Student: What is the target, and how does the starting design sit on it?

The target is bacterial NrdH-redoxin: MADTRLVIYSTPTCPYCKRAKEYLFRKGIPYAEHNVAADRDAAREMVKKSGQLSVPVITIDDKVIVGFNQTQLDRLLSTPRRALEPGAPSSGPGNNNRGLI

The starting antibody Fv: VH: EVQLQESGPSLVKPSQTLSLTCSVTGDSITKGEWSWIRKFPGNKLEYMGYIDYRGDTYYHPSLKSRISITRDTSKNQHYLQLSSVTTEDTATYYCANTPLGYWGEGTLVTVSA VL: DIVLTQSPATLSVTPGDSVSLSCRASQSVDWFFHWYQQKSHESPRLLIKYIDELDSGIPSRFSGSGSGTDFTLSINSVETEDFGMYFCQQFRSPPYTFGGGTKLEIK

In silico complex, binder last:
């Protein structure tokens, strides 16, 4: 599947991470998952790509999406892989996820 | 490559508001944590606060009544305002992204009558 | 607040010496830990990120080690450009905090 290029950086206790994974499952979108609470290399990779400690962080090829934004994901997953704009700063949980990495 | 550059006045009178701008190039401030740090005479560093990807802020408790960090995503800039300054606010002010370890060049601000 | 205590406050050495600088955290900071160098009139320069990863362009004579609460910056064979201030920083929990610094100076 051409869509296996999606990676989600998450923690087990993160509510928005759970919602993001439920969305991907419902849509039948294959993804790789990294538990950043248990995997230091993945956590470091997430921070390097996003500049933040907050989950979820989702990557599709070279595009980095911070937080869970269903509208942005819908648009990206229906278009060619180089069309993503940077993630919008408008929604998602604030500080509740910071200590979870 | 991400670069940060501070701008603003180098001299502010006591009781006025210190206003600084951080211009970010090489990445969007709609991702990451964007912060202000100051270095006092005597080499003590103090983390002042940040604005995150959502536009939500964190402020150091000792500054909370006087500090405001804001942003303009269309200009890719974030701003520090520190009200009611005294001579004890004399410091070099840096903008930064701490998780990435990025710092601006810093700007010395002197508070003097 | 998480307190970072750096020791010693000053190291006086001759170029060619090897040194270690210590930073202790009052509680665990996990891997959320950087080392910086700051020379007079310059901004802090990231040396070692995430405890032990050298930043791009940093000479291999620098290394970092430690875990949780105890961290060490090592410089093998100090060179003249290495003199200056060294700071540790934690970013595990706000407010993010810095150590008081170690001044590396020529003997």
């Amino acid at each position: 599947m051409a869509d296996t290029r999606l990676v989600i950086y998450s923690t087990p206790t993160c509510p928005y991470c759970k919602r993001a994974k439920e969305y991907l499952f419902r849509k039948g979108i294959p993804y790789a998952e990294h538990n950043v609470a248990a995997d230091r290399d993945a956590a470091r990779e997430m921070v390097k790509k996003s500049g933040q400690l907050s989950v979820p962080v989702i990557t599709i090829d070279d595009k980095v999406i911070v937080g869970f934004n269903q509208t942005q994901l819908d648009r990206l997953l229906s278009t060619p892989r180089r069309a993503l704009e940077p993630g919008a700063p408008s929604s998602g949980p604030g500080n509740n996820n910071r200590g979870l990495i | 490559e991400v670069q940060l550059q501070e701008s603003g006045p180098s001299l502010v009178k006591p009781s006025q508001t210190l206003s600084l701008t951080c211009s970010v190039t090489g990445d969007s401030i709609t991702k990451g944590e964007w912060s202000w740090i100051r270095k006092f005479p005597g080499n003590k560093l103090e983390y002042m606060g940040y604005i995150d990807y959502r536009g939500d802020t964190y402020y150091h408790p000792s500054l909370k009544s006087r500090i405001s960090i804001t942003r303009d995503t269309s200009k890719n800039q974030h701003y520090l305002q520190l009200s009611s300054v005294t001579t004890e606010d004399t410091a070099t002010y840096y903008c930064a992204n701490t998780p990435l370890g990025y710092w601006g060049e810093g700007t010395l601000v002197t508070v003097s009558a | 607040d998480i307190v970072l205590t750096q020791s010693p406050a000053t190291l006086s050495v001759t170029p060619g010496d090897s040194v270690s600088l210590s930073c202790r955290a009052s509680q665990s900071v996990d891997w959320f830990f950087h080392w910086y160098q700051q020379k007079s009139h310059e901004s802090p320069r990231l040396l070692i990120k995430y405890i032990d990863e050298l930043d791009s362009g940093i000479p291999s004579r620098f290394s970092g080690s430690g875990s949780g609460t105890d961290f060490t910056l090592s410089i093998n064979s100090v060179e003249t450009e290495d003199f200056g201030m060294y700071f540790c920083q934690q970013f595990r929990s706000p407010p993010y905090t810095f150590g008081g610094g170690t001044k590396l100076e020529i003997k």

Tutor: Every structure here is modeled, so every effect on binding is a prediction. Numbering runs sequentially along each chain.

The heavy chain surrounds the target's Gly51 to Leu53 loop, with Gly32, Glu33 and Asn97 hydrogen bonding in and around it, and Tyr53 reaching across to the target's Val66. Heavy-chain Glu33 and Tyr50 join light-chain Tyr96 in holding the target's Arg98. Light-chain Trp31 and Tyr50 lie along the target helix that runs through Arg40 to Lys48.

Student: Does mutating heavy-chain Pro99 to Leu and light-chain Arg92 to Tyr strengthen binding?

Tutor: No, predicted binding weakens. Pro99 rests on the target's Gly51 and Leu53; leucine leaves Gly51 and reaches Val47 and Gln52. Light-chain position 92 only grazes the target either way. Light-chain Tyr50 and Glu53 both lose the target's Lys48, so the bulkier leucine may disturb the fit. The starting design remains the parent sequence.

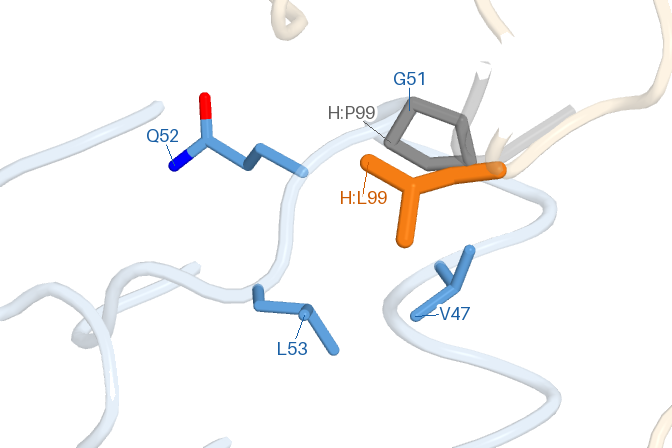
Heavy-chain Pro99 to Leu near target Val47, Gly51, Gln52 and Leu53, with the old side chain gray, the new one orange and target residues blue. Dashes in these pictures mark polar contacts in a single prediction; the discussion ignores those that don't recur across predictions.

Student: Does binding survive heavy-chain Gly55 to Arg and light-chain Tyr96 to Phe intact?

Tutor: No, it is predicted to weaken sharply, and no reliable pose emerges. Phenylalanine lacks the hydroxyl that bonds to the target's Arg98. Gly55 has no steady contact, but arginine adds bulk and positive charge. Either mutation could be responsible.

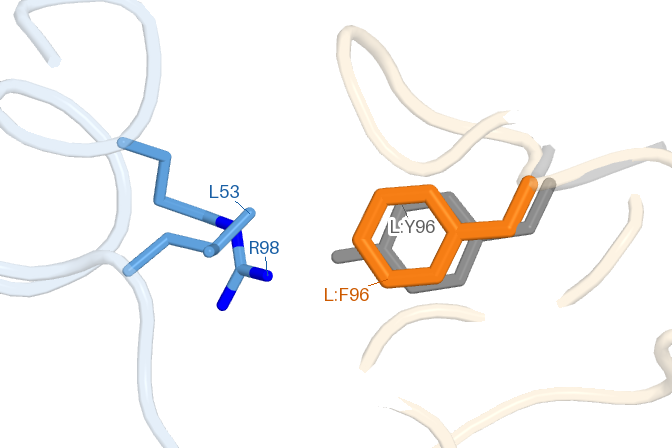
Light-chain Tyr96 to Phe beside target Leu53 and Arg98.

Student: Are heavy-chain Glu33 to Ser and Pro99 to Phe neutral for binding?

Tutor: No, the model finds them very detrimental and cannot place the antibody confidently. Serine cannot replace Glu33's salt bridge to the target's Arg98, and phenylalanine may crowd the loop that proline rests on.

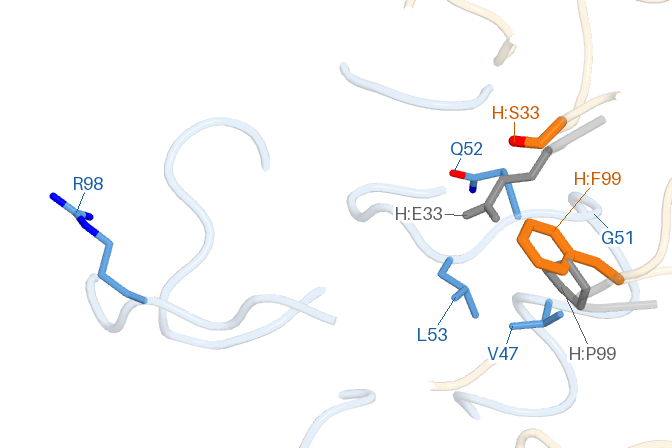
Heavy-chain Glu33 to Ser and Pro99 to Phe near target Gly51, Gln52, Leu53 and Arg98.

Student: How would binding shift with heavy-chain Tyr53 to Leu and light-chain Tyr96 to Asp?

Tutor: It is expected to weaken greatly, with no dependable pose. Tyr53's broad ring covers the target's Gln52, Val66 and Gly67, and leucine offers less surface. Aspartate might suit the target's Arg98 in charge, but it is much shorter than tyrosine.

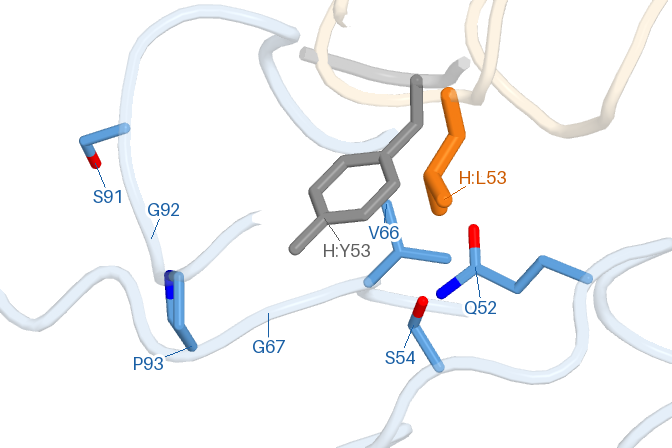
Heavy-chain Tyr53 to Leu near target Gln52, Val66 and Gly67.

Student: Does a candidate with heavy-chain Tyr53 to Thr and light-chain Tyr96 to Ala bind more strongly?

Tutor: No, computed binding is far weaker and the pose uncertain. Small side chains probably leave gaps where the rings meet the target's Val66 and Arg98.

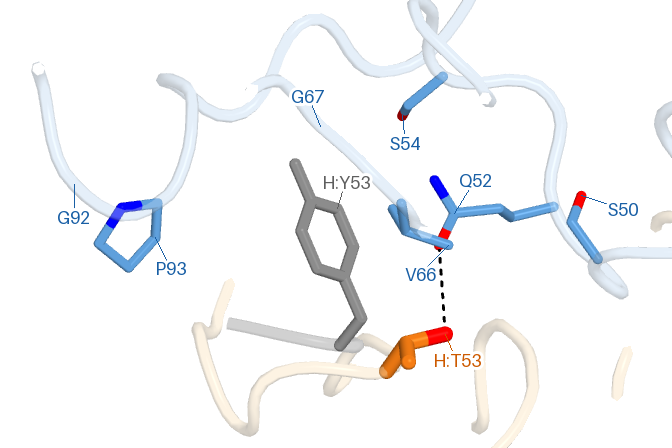
Heavy-chain Tyr53 to Thr near target Gln52, Val66 and Gly67.

Student: Does binding hold up under heavy-chain Lys31 to Gln and Tyr50 to Ser?

Tutor: Yes, it is predicted to stay about the same, and the parent sequence is kept. Glutamine retains the target's Val66 but loses Val64. Serine gives up Tyr50's hydrogen bonds to the target's Asn95 and Arg98, and light-chain Tyr96 loses its bond to Arg98 too. Those bonds therefore look dispensable, so losing one is unlikely to explain the earlier Tyr96 results alone.

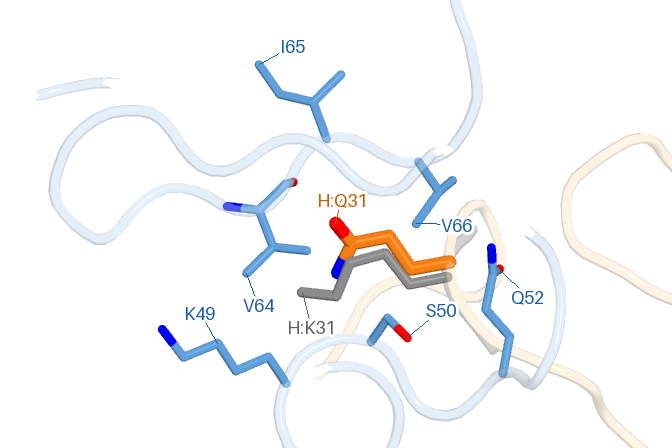
Heavy-chain Lys31 to Gln near target Val64 and Val66.

Student: Is heavy-chain Glu33 to Asn with Gly55 to Tyr a neutral change?

Tutor: No, it is predicted to be very harmful, leaving no convincing pose. Asparagine removes the charge that pairs with the target's Arg98, while tyrosine may be too large for a glycine site. The two effects cannot be separated.

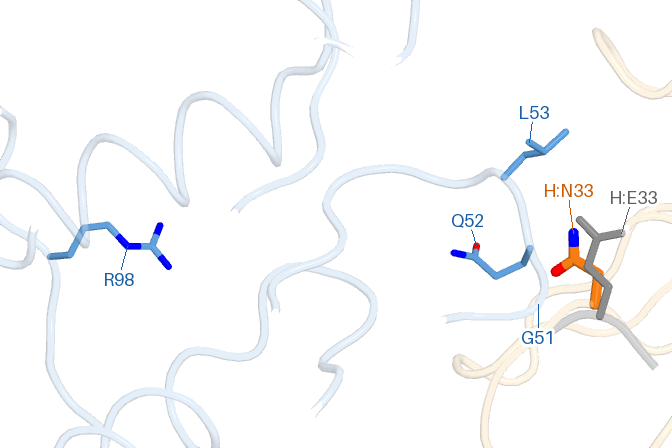
Heavy-chain Glu33 to Asn near target Gly51, Gln52, Leu53 and Arg98.

Student: What would heavy-chain Arg54 to Ser and light-chain Phe32 to Met do to binding?

Tutor: The model expects it to strengthen, and this candidate becomes the parent sequence. Serine gives up Arg54's contact with the target's Gly92 and Pro93. Methionine keeps the target's Leu53 but drops Ile101, while light-chain Trp31 gains contact with Leu53. Flexible methionine may let that patch settle, or shedding a positive charge may suit this arginine-rich site. Neither mutation can take sole credit.

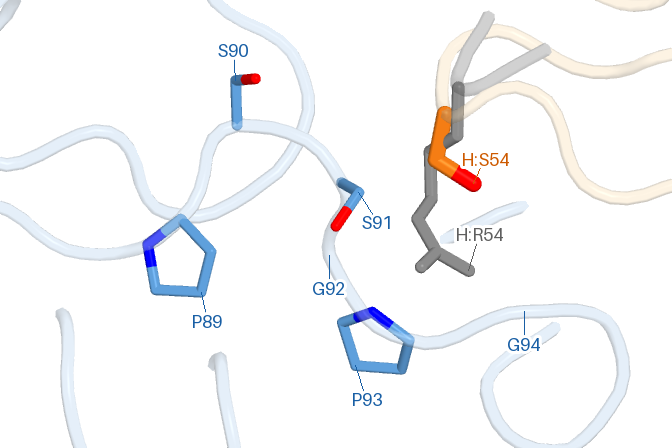
Heavy-chain Arg54 to Ser near target Gly92 and Pro93.

Student: Do heavy-chain Asp52 to Leu and light-chain Asp30 to Pro improve on this parent sequence?

Tutor: No, predicted binding falls steeply. Light-chain Asp30 forms a salt bridge with the target's Arg40, which proline merely brushes. The leucine just reaches the target's Ser54, where aspartate has no steady contact. Heavy-chain Lys31 and Pro99 also lose the target's Val64 and Gly51, respectively, suggesting a wider disturbance.

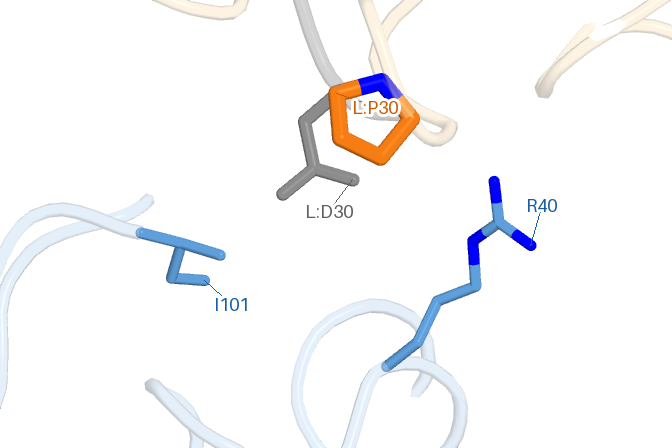
Light-chain Asp30 to Pro near target Arg40 and Ile101.

Student: Does binding withstand heavy-chain Tyr53 to Ala and light-chain Asp30 to Gly?

Tutor: No, it is expected to weaken severely, without a trustworthy pose. The candidate strips away both the ring over the target's Val66 and the charge facing its Arg40.

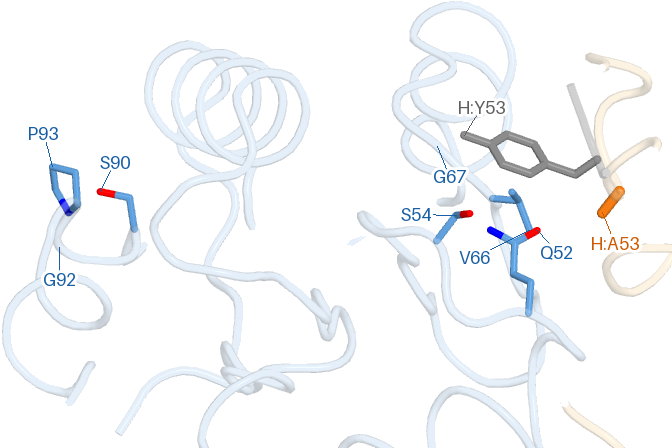
Heavy-chain Tyr53 to Ala near target Gln52, Val66 and Gly67.

Student: Are heavy-chain Tyr53 to Thr and Leu100 to Asp neutral?

Tutor: No, they are strongly detrimental in the model, which settles on no pose. Besides the lost ring, Leu100's nonpolar contact with the target's Lys48 and Gly51 is at stake. Burying an aspartate there could be costly, even beside a lysine.

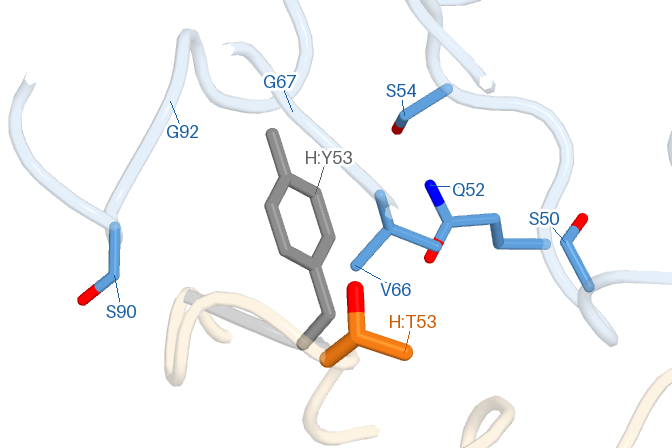
Heavy-chain Tyr53 to Thr near target Gln52, Val66 and Gly67.

Student: How would binding respond to heavy-chain Ser54 to Gly and light-chain Tyr50 to Met?

Tutor: It would likely be much weaker, and the predicted pose is unreliable. Light-chain Tyr50 lies against the target's Arg44, Val47 and Lys48, a surface methionine may cover poorly. Ser54 has no steady contact, though glycine could loosen its loop.

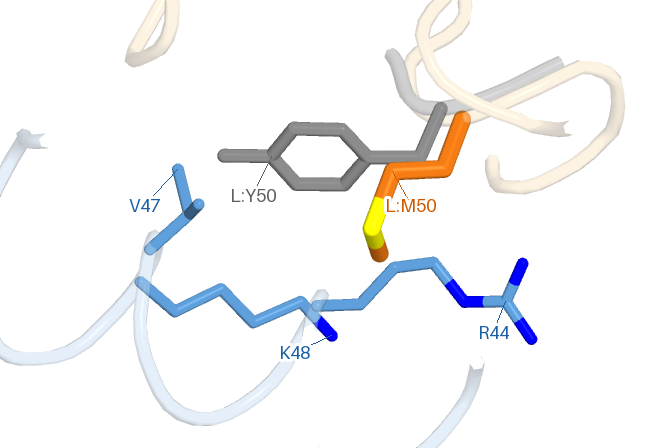
Light-chain Tyr50 to Met beside target Arg44, Val47 and Lys48.

Student: Do heavy-chain Tyr50 to Thr and light-chain Phe91 to Ile bring stronger binding?

Tutor: No, modeled binding is far weaker. Threonine loses the hydrogen bond to the target's Arg98, while isoleucine still touches its Leu53. The pose shifts: heavy-chain contacts with the central loop grow, but light-chain Asp30 loses the target's Arg40, and Trp31 loses Val47 and Leu53. Since serine is tolerated at heavy-chain 50 in an earlier pair, suspicion leans toward the loss of Phe91's ring.

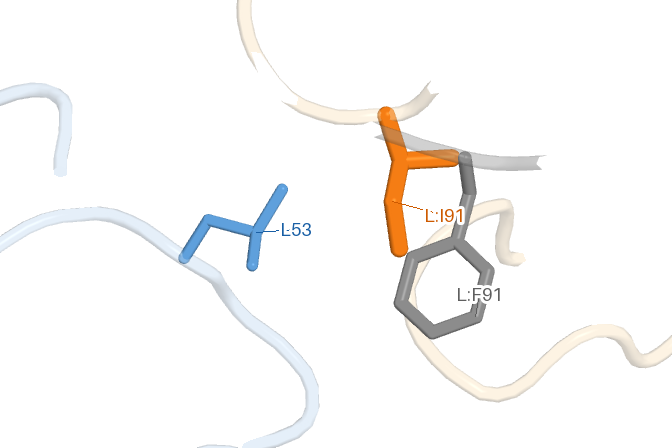
Light-chain Phe91 to Ile beside target Leu53.

Student: Does binding come through heavy-chain Asp56 to Ser and light-chain Ile51 to Leu intact?

Tutor: Yes, and it is predicted to improve, making this the parent sequence. Neither original residue has a steady contact; serine just grazes the target's Asn96, and leucine its Arg44. Light-chain Trp31 lets go of the target's Leu53, but light-chain Asp52 gains a salt bridge to Arg44. The benefit may thus be indirect, through a better-placed neighbor.

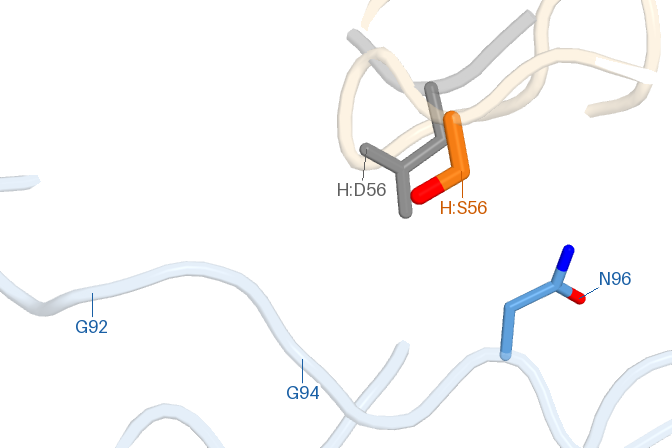
Heavy-chain Asp56 to Ser near target Gly92, Gly94 and Asn96.

Student: Is heavy-chain Pro99 to Leu with light-chain Trp31 to Phe neutral?

Tutor: No, it is computed to be detrimental. Leucine adds the target's Val47 and Leu53 to proline's contacts, but light-chain Phe91 loses Leu53, perhaps through crowding. The smaller ring at light-chain 31 keeps the target's Ala43, Arg44 and Val47 but misses Arg40. A new salt bridge from light-chain Glu53 to Arg44 apparently does not compensate.

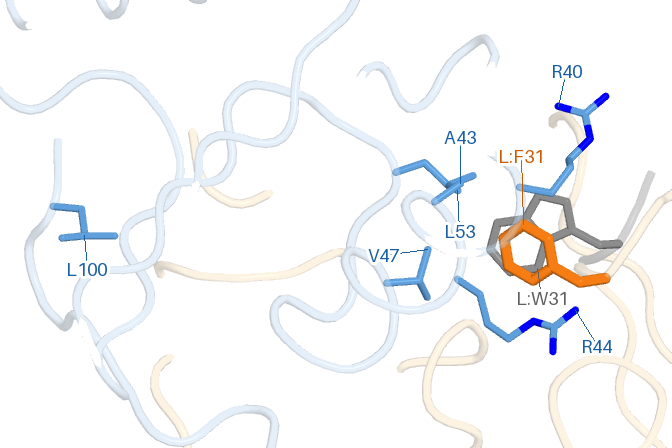
Light-chain Trp31 to Phe near target Arg40, Ala43, Arg44 and Val47.

Student: How would binding shift with heavy-chain Asp52 to Asn and light-chain Asp30 to Gln?

Tutor: It is expected to stay about level, so the parent sequence stands. Asparagine gains a hydrogen bond to the target's Asn96. Glutamine trades the salt bridge with the target's Arg40 for contact with Ile101, and light-chain Asp52 picks up Arg40. That handover may explain why this pair is tolerated, unlike those with proline or glycine at light-chain 30.

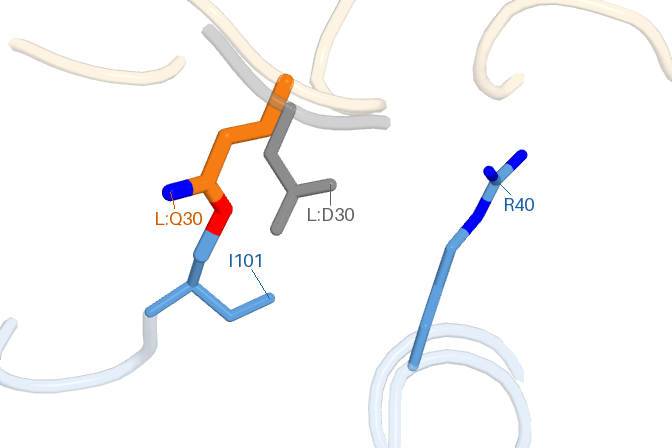
Light-chain Asp30 to Gln near target Arg40 and Ile101.

Student: Do heavy-chain Tyr53 to Leu and light-chain Asp52 to Gln tighten binding?

Tutor: No, the prediction is much weaker binding. Leucine keeps the target's Val66 but loses Gln52 and Gly67, and heavy-chain Gly32 loses its hydrogen bond to Gln52. Glutamine also forfeits the salt bridge to the target's Arg44, so both chains lose some grip.

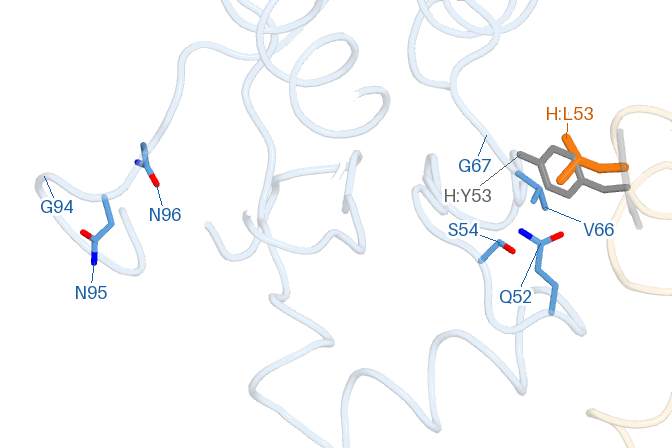
Heavy-chain Tyr53 to Leu near target Gln52, Val66 and Gly67.

Student: Does binding survive light-chain Arg92 to Pro and Tyr96 to Lys?

Tutor: No, it weakens greatly in the model, with no clear pose. Here Arg92 has no steady contact and Tyr96 only skims the target's Leu53, so contacts explain little. Proline might distort the loop, or lysine might repel the target's Arg98.

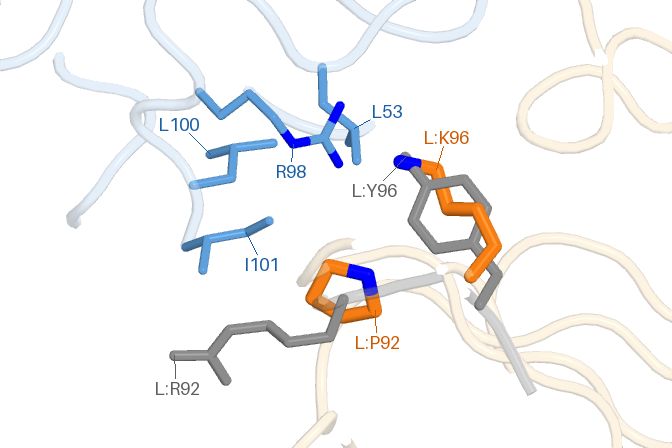
Light-chain Arg92 to Pro and Tyr96 to Lys near target Leu53 and Arg98.

Student: Which design comes out best?

Tutor: The one carrying heavy-chain Arg54 to Ser and Asp56 to Ser, with light-chain Phe32 to Met and Ile51 to Leu. It is predicted to bind far better than the start, though confidence in its interface is moderate.

Its sequence: VH: EVQLQESGPSLVKPSQTLSLTCSVTGDSITKGEWSWIRKFPGNKLEYMGYIDYSGSTYYHPSLKSRISITRDTSKNQHYLQLSSVTTEDTATYYCANTPLGYWGEGTLVTVSA VL: DIVLTQSPATLSVTPGDSVSLSCRASQSVDWMFHWYQQKSHESPRLLIKYLDELDSGIPSRFSGSGSGTDFTLSINSVETEDFGMYFCQQFRSPPYTFGGGTKLEIK

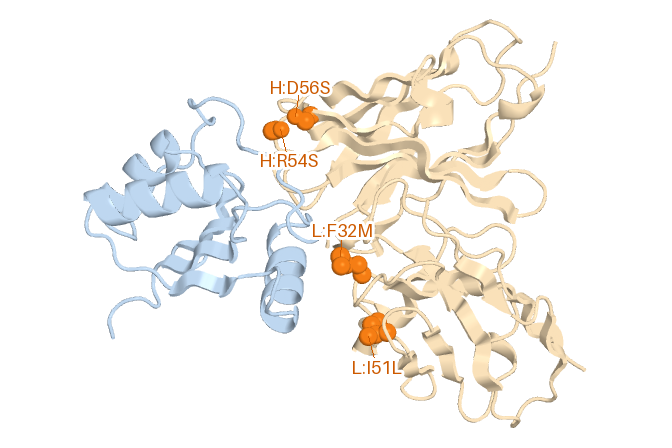
The whole final complex, with the target pale blue, the binder pale orange and side chains that differ from the start as orange spheres.

Student: So what does this target want from a binder?

Tutor: With the caution that all mutations come in pairs, the predictions favor a close fit around the target's Gly51 to Leu53 loop. That means backbone hydrogen bonds from heavy-chain Gly32 and Glu33, compact Pro99 and nonpolar Leu100, plus light-chain Met32 and Phe91 against Leu53.

They favor broad aromatic rings on either side: heavy-chain Tyr53 over the target's Gln52, Val66 and Gly67, and light-chain Trp31 and Tyr50 along its helix. Acidic side chains should meet the target's positive charges: heavy-chain Glu33 for Arg98, and light-chain Asp30, Asp52 and Glu53 for Arg40, Arg44 and Lys48, though Arg40 can change partners.

The predicted gains come with modest changes beside these anchors, including small polar residues at heavy-chain 54 and 56. The predictions argue against shrinking those rings, adding bulk at heavy-chain 55 or 99, removing heavy-chain Glu33's charge, or replacing light-chain Tyr96, however little it seems to touch.